Q: The target is a surface-adhesin protein E-like domain-containing protein from Burkholderiales, possibly a single domain of it: MKKWSVCLLLICAAGSAAANWVRVRGDGVVTVLADPSTIVRSGDMVKMWSVINYAQPRIAPDGKAYSSSRQQLEFDCVENQSRSLFFSRHTDFTGWGDVIYRNESPGSWSPAPPGSVGAALRKFACHLP

The starting design is a 78-residue minibinder: GKSPVVVVEMTKESAKKALKYLISRKDASPEDKKNYKFMLDAVSTMKPKKGKVQIEVTDEEAKIIKEAGFDFKVYSLQ

Where do they meet?

A: All structures and outcomes here are computed, not measured. The site centers on the target's Q56 to G63, with its Y66 and R89 nearby. The binder's second strand pairs with the backbone of target I59 through binder Q54 and E56, while its second helix covers target I59, P61, D62 and G63. This design is the initial reference for comparison.

Q: What does replacing the binder's E with P at position 56 do?

A: It is predicted to weaken binding greatly. Binder E56 rests against target A60, P61 and Y66, hydrogen-bonds to Y66 and forms a salt bridge with R89. With proline, no reliable complex emerges. Proline lacks both the carboxylate and a backbone NH, so strand pairing may suffer along with the side-chain contacts.

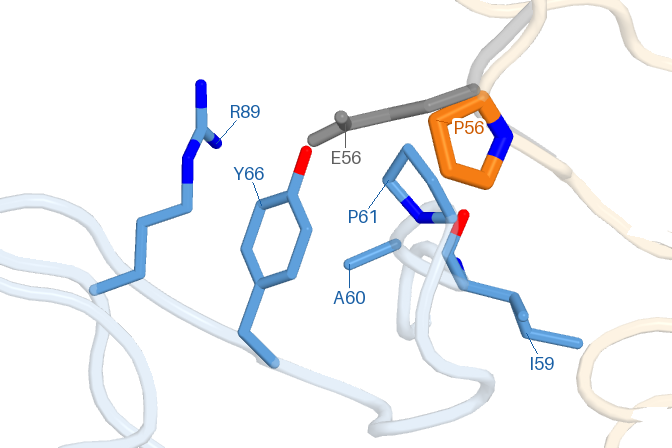
E to P at position 56, overlaid on the reference pose, with the old side chain gray, the new one orange, and target I59, A60, P61, Y66 and R89 blue. Here and below, any dashes link polar atoms that lie close in one sampled model; the text follows the consensus of the predictions, so the two can differ.

Q: And E to V at position 56?

A: This candidate scores far below the reference, and its placement is uncertain. Valine suits strands and keeps the backbone NH, which suggests that glutamate's reach and polar bonds to target Y66 and R89 matter in themselves.

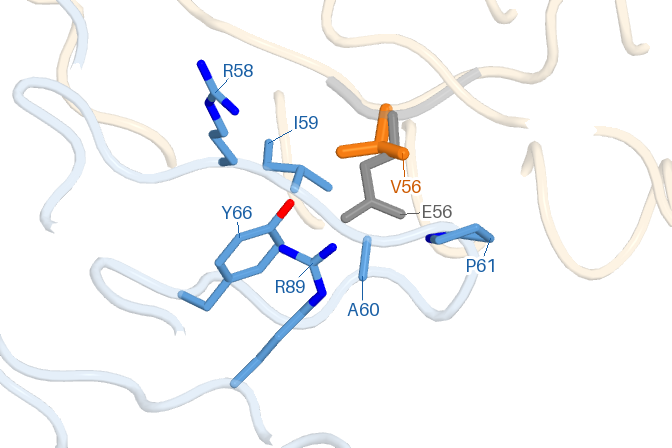
E to V at position 56, overlaid on the reference pose near target I59, Y66 and R89.

Q: What about I to T at position 55?

A: The calculation strongly disfavors it. Binder I55 lies against target I59, whereas the threonine candidate has no dependable pose. A smaller, polar side chain is probably a poor partner for that hydrophobic surface.

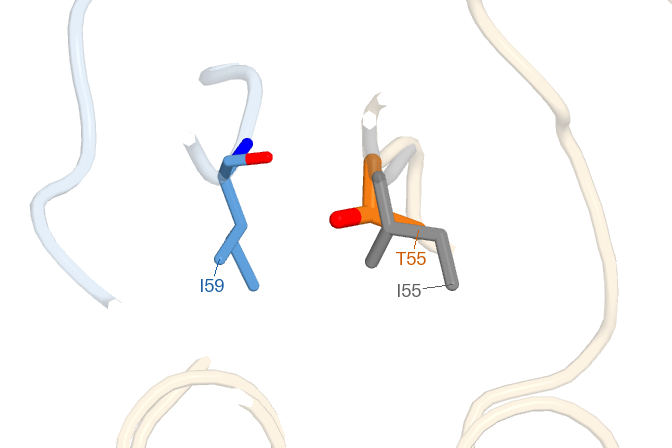
I to T at position 55, overlaid on the reference pose beside target I59.

Q: How does Q to W at position 54 fare?

A: Predicted binding is sharply reduced. Binder Q54 lies along target Q56 and R58 and hydrogen-bonds to R58. The tryptophan candidate cannot be placed with confidence; its double ring may be too bulky here.

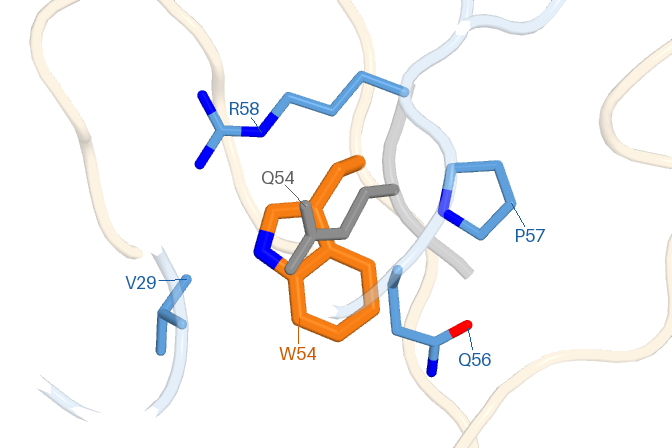
Q to W at position 54, with target V29, Q56, P57 and R58.

Q: Suppose E to S at position 9, E to Q at position 56 and Q to R at position 78 come together?

A: The set is predicted to be highly deleterious. In the reference, binder E9 grazes target Q56, binder E56 pairs with target R89, and binder Q78 meets target I52 and F87. No convincing arrangement survives. Losing the charge at position 56 is a plausible cause, but it is not isolated.

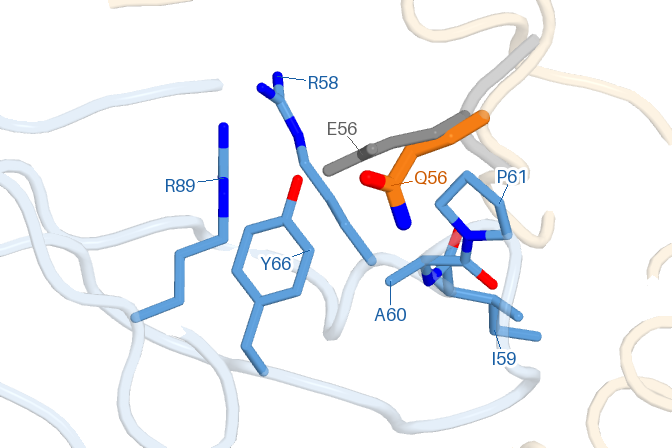
E to Q at position 56, overlaid on the reference pose near target I59, Y66 and R89.

Q: What about M to Q at position 39, S to P at position 76 and Q to N at position 78?

A: Predicted binding is greatly improved, and this candidate becomes the reference. Binder Q39 keeps methionine's contacts with target I59 and P61, adds A60, and hydrogen-bonds to the A60 backbone. Binder P76, like the serine, only brushes target R58. Binder N78 trades packing against target I52 and F87 for glancing contact with I52, Y54 and V117, and binder K49 stops packing against target Q56.

The new hydrogen bond is an appealing explanation, since glutamine offers an amide at about methionine's length. Proline may also stiffen its loop, however, and no single replacement can take the credit.

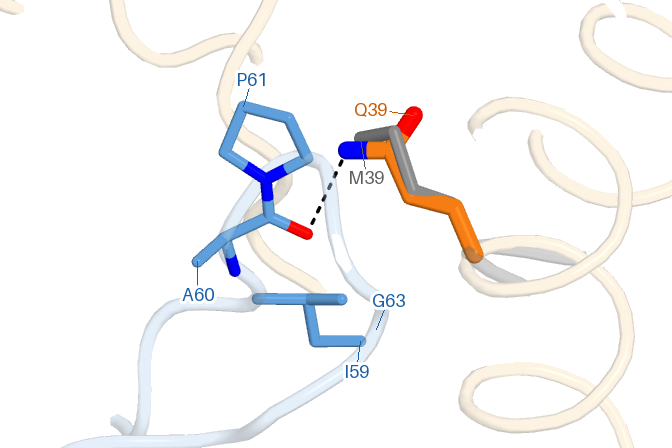
M to Q at position 39, with target I59, A60, P61 and G63.

Q: From there, what does V to T at position 53 do?

A: It scores far below the new reference. Binder V53 hardly reaches target Q56, so the contacts do not explain why threonine leaves the pose unresolved. The valine may support the binder's own fold.

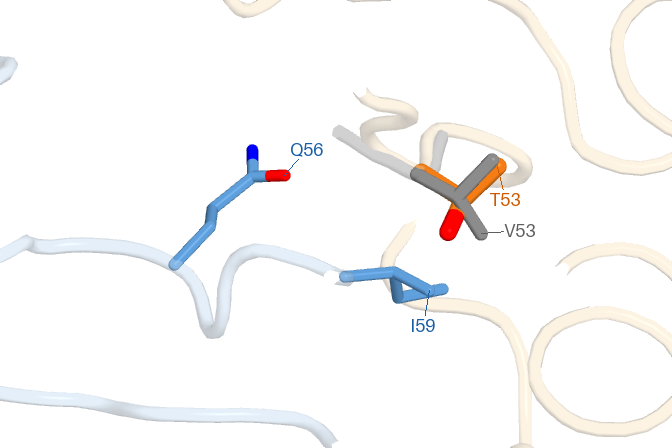
V to T at position 53, overlaid on the reference pose near target Q56 and I59.

Q: And V to D at position 7, F to W at position 38 and Q to H at position 54?

A: Together they are strongly disfavored by the calculation. Binder V7 and Q54 both lean on target R58, and binder F38 on target D62. The candidate has no trustworthy pose, so added charge, added bulk and altered hydrogen bonding all remain possible causes.

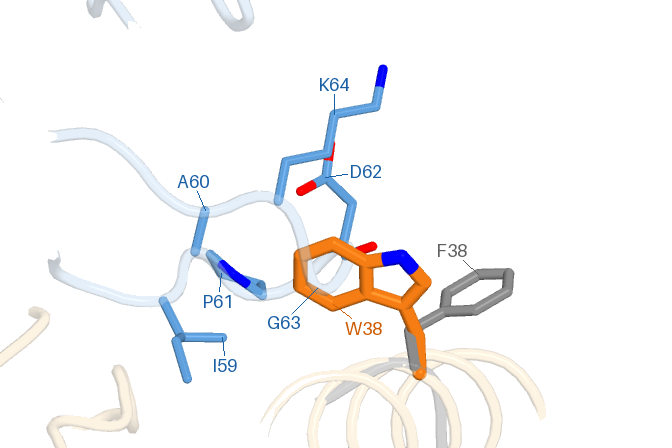
F to W at position 38, overlaid on the reference pose near target P61, D62 and G63.

Q: How about F to A at position 38, A to M at position 42 and I to V at position 55?

A: These are predicted to weaken binding considerably. Binder A38 only skims target D62 and G63, and binder V55 nearly loses target I59. Binder M42 keeps target I59 but exchanges G63 for A65, while binder Q39 no longer packs against target A60. Binder V43 gains contact with target I59, and binder K49 gains hydrogen bonds to target A55 and Q56. Those gains apparently cannot offset the thinner packing.

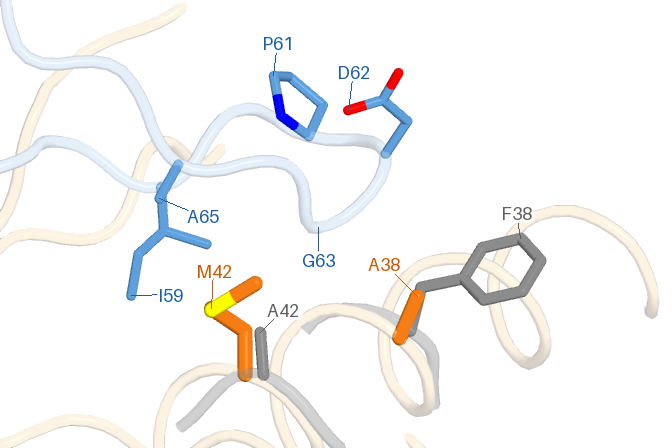
A to M at position 42 and F to A at position 38, with target I59, D62, G63 and A65.

Q: What happens with E to L at position 56?

A: Predicted binding is greatly reduced, with no clear docking arrangement. Leucine could in principle cover target A60 and P61, but it cannot reproduce glutamate's polar bonds to target Y66 and R89.

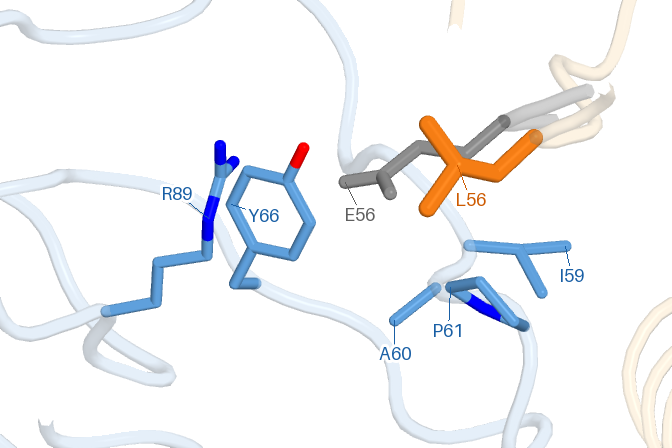
E to L at position 56, overlaid on the reference pose near target A60, P61, Y66 and R89.

Q: And E to V at position 56, on the current reference?

A: It again scores far below, without a settled pose. The replacements at positions 39, 76 and 78 do not seem to make glutamate's contacts dispensable.

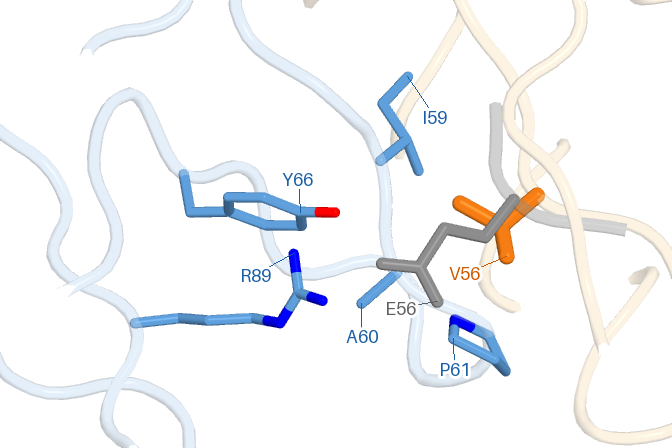
E to V at position 56, overlaid on the reference pose beside target P61, Y66 and R89.

Q: What does E to R at position 9 do?

A: It is predicted to be strongly deleterious. In this reference, binder E9 hydrogen-bonds to target Q56; with arginine, the binder's placement becomes uncertain. The charge reversal may contribute, but the contacts give no clear reason.

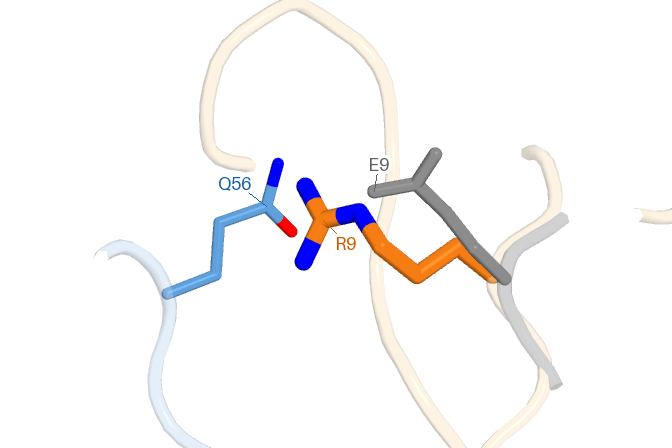
E to R at position 9, overlaid on the reference pose beside target Q56.

Q: What if E to R at position 9 comes with F to V at position 38 and N to S at position 78?

A: That candidate scores below the reference. It does hold a pose, in which binder R9 hydrogen-bonds to target Q56 and touches V29, so arginine can fit. Binder V38 still meets target D62, while binder S78 has no lasting contact. Binder M46 gains target P57 and binder K52 gains target Q56. Binder Q54 swaps packing against target Q56 for a bond to its backbone, and binder A42 loses target I59. These mixed shifts single out no cause.

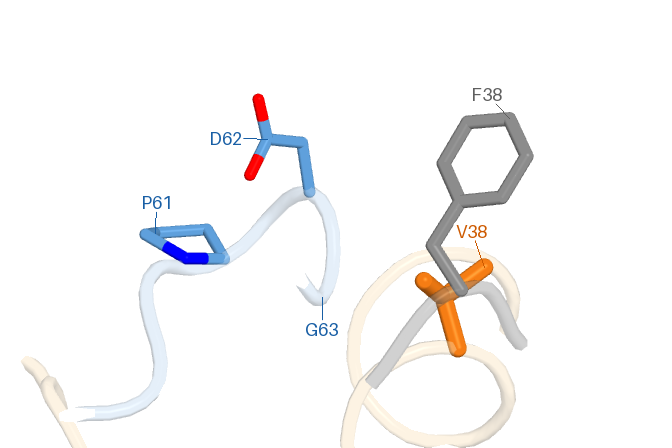
F to V at position 38, with target P61, D62 and G63.

Q: How do N to D at position 35, Q to L at position 54 and Y to R at position 75 fare?

A: The calculation heavily disfavors them. In the reference, binder N35 sits against target P61, binder Q54 against target Q56 and R58, and binder Y75 against target V29. The candidate yields no reliable complex. Placing charges beside the nonpolar P61 and V29 may be costly, though leucine's effect cannot be separated.

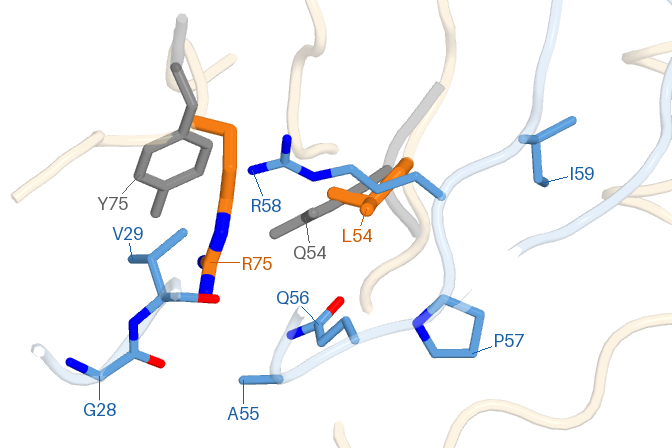
Q to L at position 54 and Y to R at position 75, overlaid on the reference pose near target V29, Q56 and R58.

Q: And Q to F at position 54?

A: It is predicted to strengthen binding and is carried into the reference. Binder F54 gives up the hydrogen bond to target R58 but keeps the packing against Q56 and R58 and the backbone pairing with I59. A flat ring plausibly lies well along those long side chains. Tryptophan may simply be too large, although it is assessed in a different background.

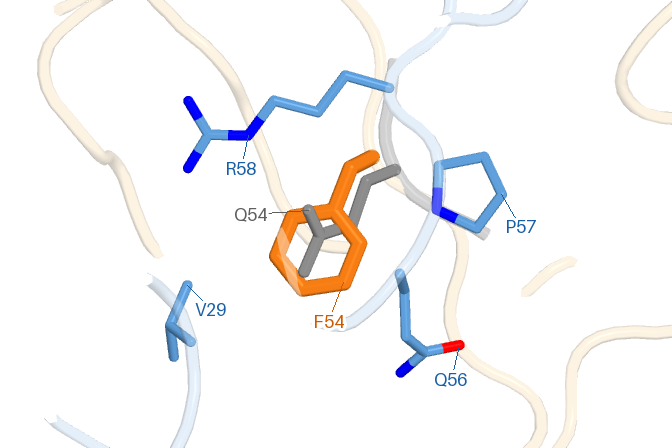
Q to F at position 54, with target V29, Q56, P57 and R58.

Q: What about V to F at position 7?

A: Predicted binding is much reduced. Binder V7 tucks against target R58, and with phenylalanine the pose is undetermined. The ring may crowd that arginine, which binder F54 also contacts.

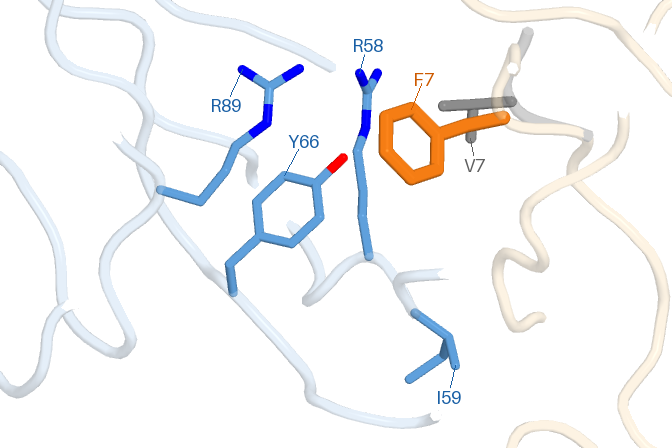
V to F at position 7, overlaid on the reference pose near target R58, Y66 and R89.

Q: What comes of A to E at position 42, F to E at position 54 and N to Q at position 78?

A: The combination scores far below the reference and lacks a credible pose. Binder A42 fits against target I59 and G63, where a longer, charged side chain is probably unwelcome. Yet the ring of binder F54 also disappears, and the lightly engaged binder N78 changes, so the cause stays open.

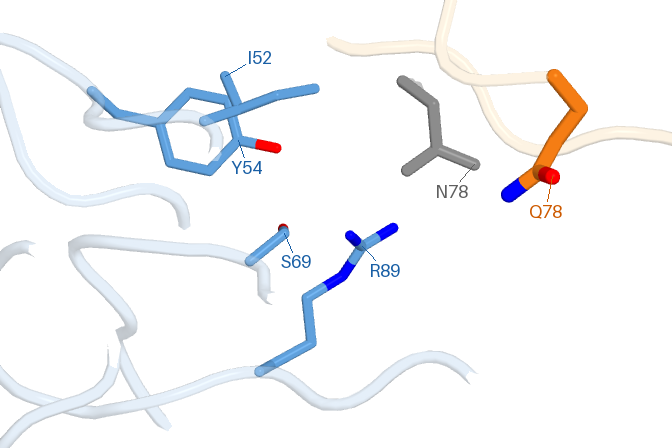
N to Q at position 78, overlaid on the reference pose near target I52, Y54, S69 and R89.

Q: And E to K at position 56?

A: This is predicted to weaken binding severely. Here binder E56 contacts target I59, A60, P61 and Y66 and hydrogen-bonds to Y66, although this reference's model lacks the salt bridge. Lysine leaves no well-defined complex, perhaps because it disrupts that hydrogen bond and brings positive charge near target R89.

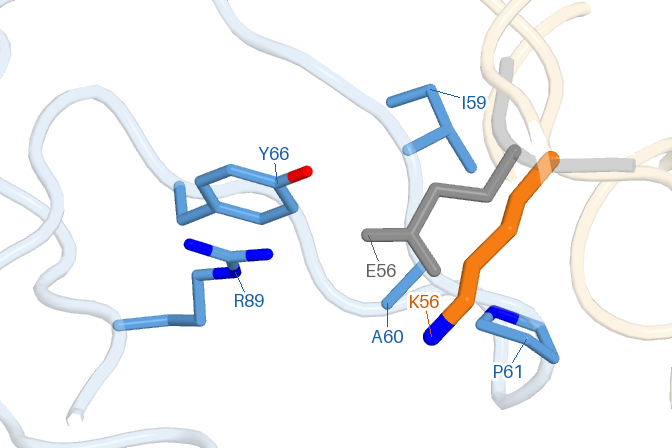
E to K at position 56, overlaid on the reference pose near target I59, Y66 and R89.

Q: What does V to M at position 5 do?

A: It is predicted to be beneficial and is kept. Binder V5 has no consistent target contact, and M5 just reaches target P61. So light a touch does not readily explain the gain.

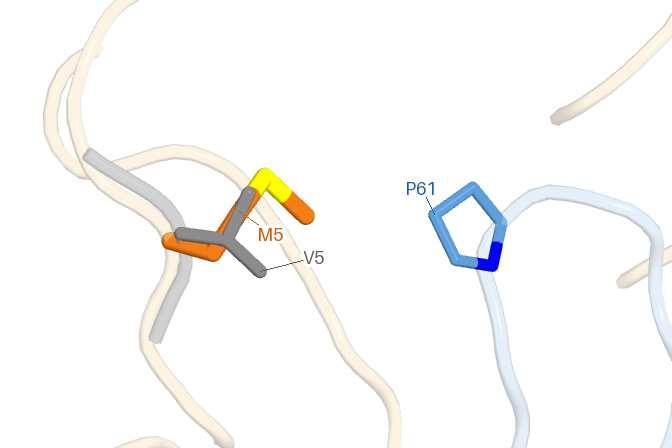
V to M at position 5, with target P61.

Q: Which design comes out best overall?

A: That candidate, which scores far above the start and has a confidently predicted interface. It carries V to M at position 5, M to Q at position 39, Q to F at position 54, S to P at position 76 and Q to N at position 78.

Its sequence is: GKSPMVVVEMTKESAKKALKYLISRKDASPEDKKNYKFQLDAVSTMKPKKGKVFIEVTDEEAKIIKEAGFDFKVYPLN

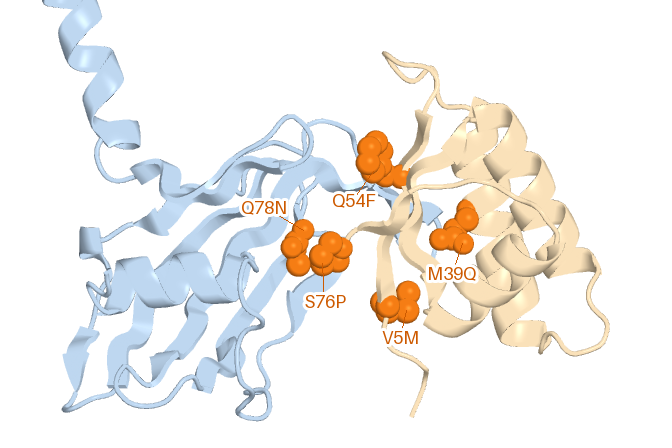
The final complex, with the target pale blue, the binder pale orange and side chains that differ from the start as orange spheres.

Q: So what does this target want from a binder?

A: The predictions favor a strand that pairs with the backbone of target I59. On it, they prefer phenylalanine at position 54 against target Q56 and R58, isoleucine at 55 against target I59, and glutamate at 56 reaching target Y66 and R89. On the helix, the favored design has a large aromatic at 38 by target D62, glutamine at 39 bonding to the backbone of target A60, and a small residue at 42, although that evidence comes from combined replacements. Around the edge, methionine is favored at 5, valine at 7 and 53, and glutamate at 9, while binder N35, Y75 and L77 cover target P61, V29 and R89 respectively.

The predictions argue against replacing binder E56, putting threonine at 53 or 55, or adding as much bulk as phenylalanine at 7 or tryptophan at 54. More tentatively, they disfavor new charges against the target's nonpolar patches.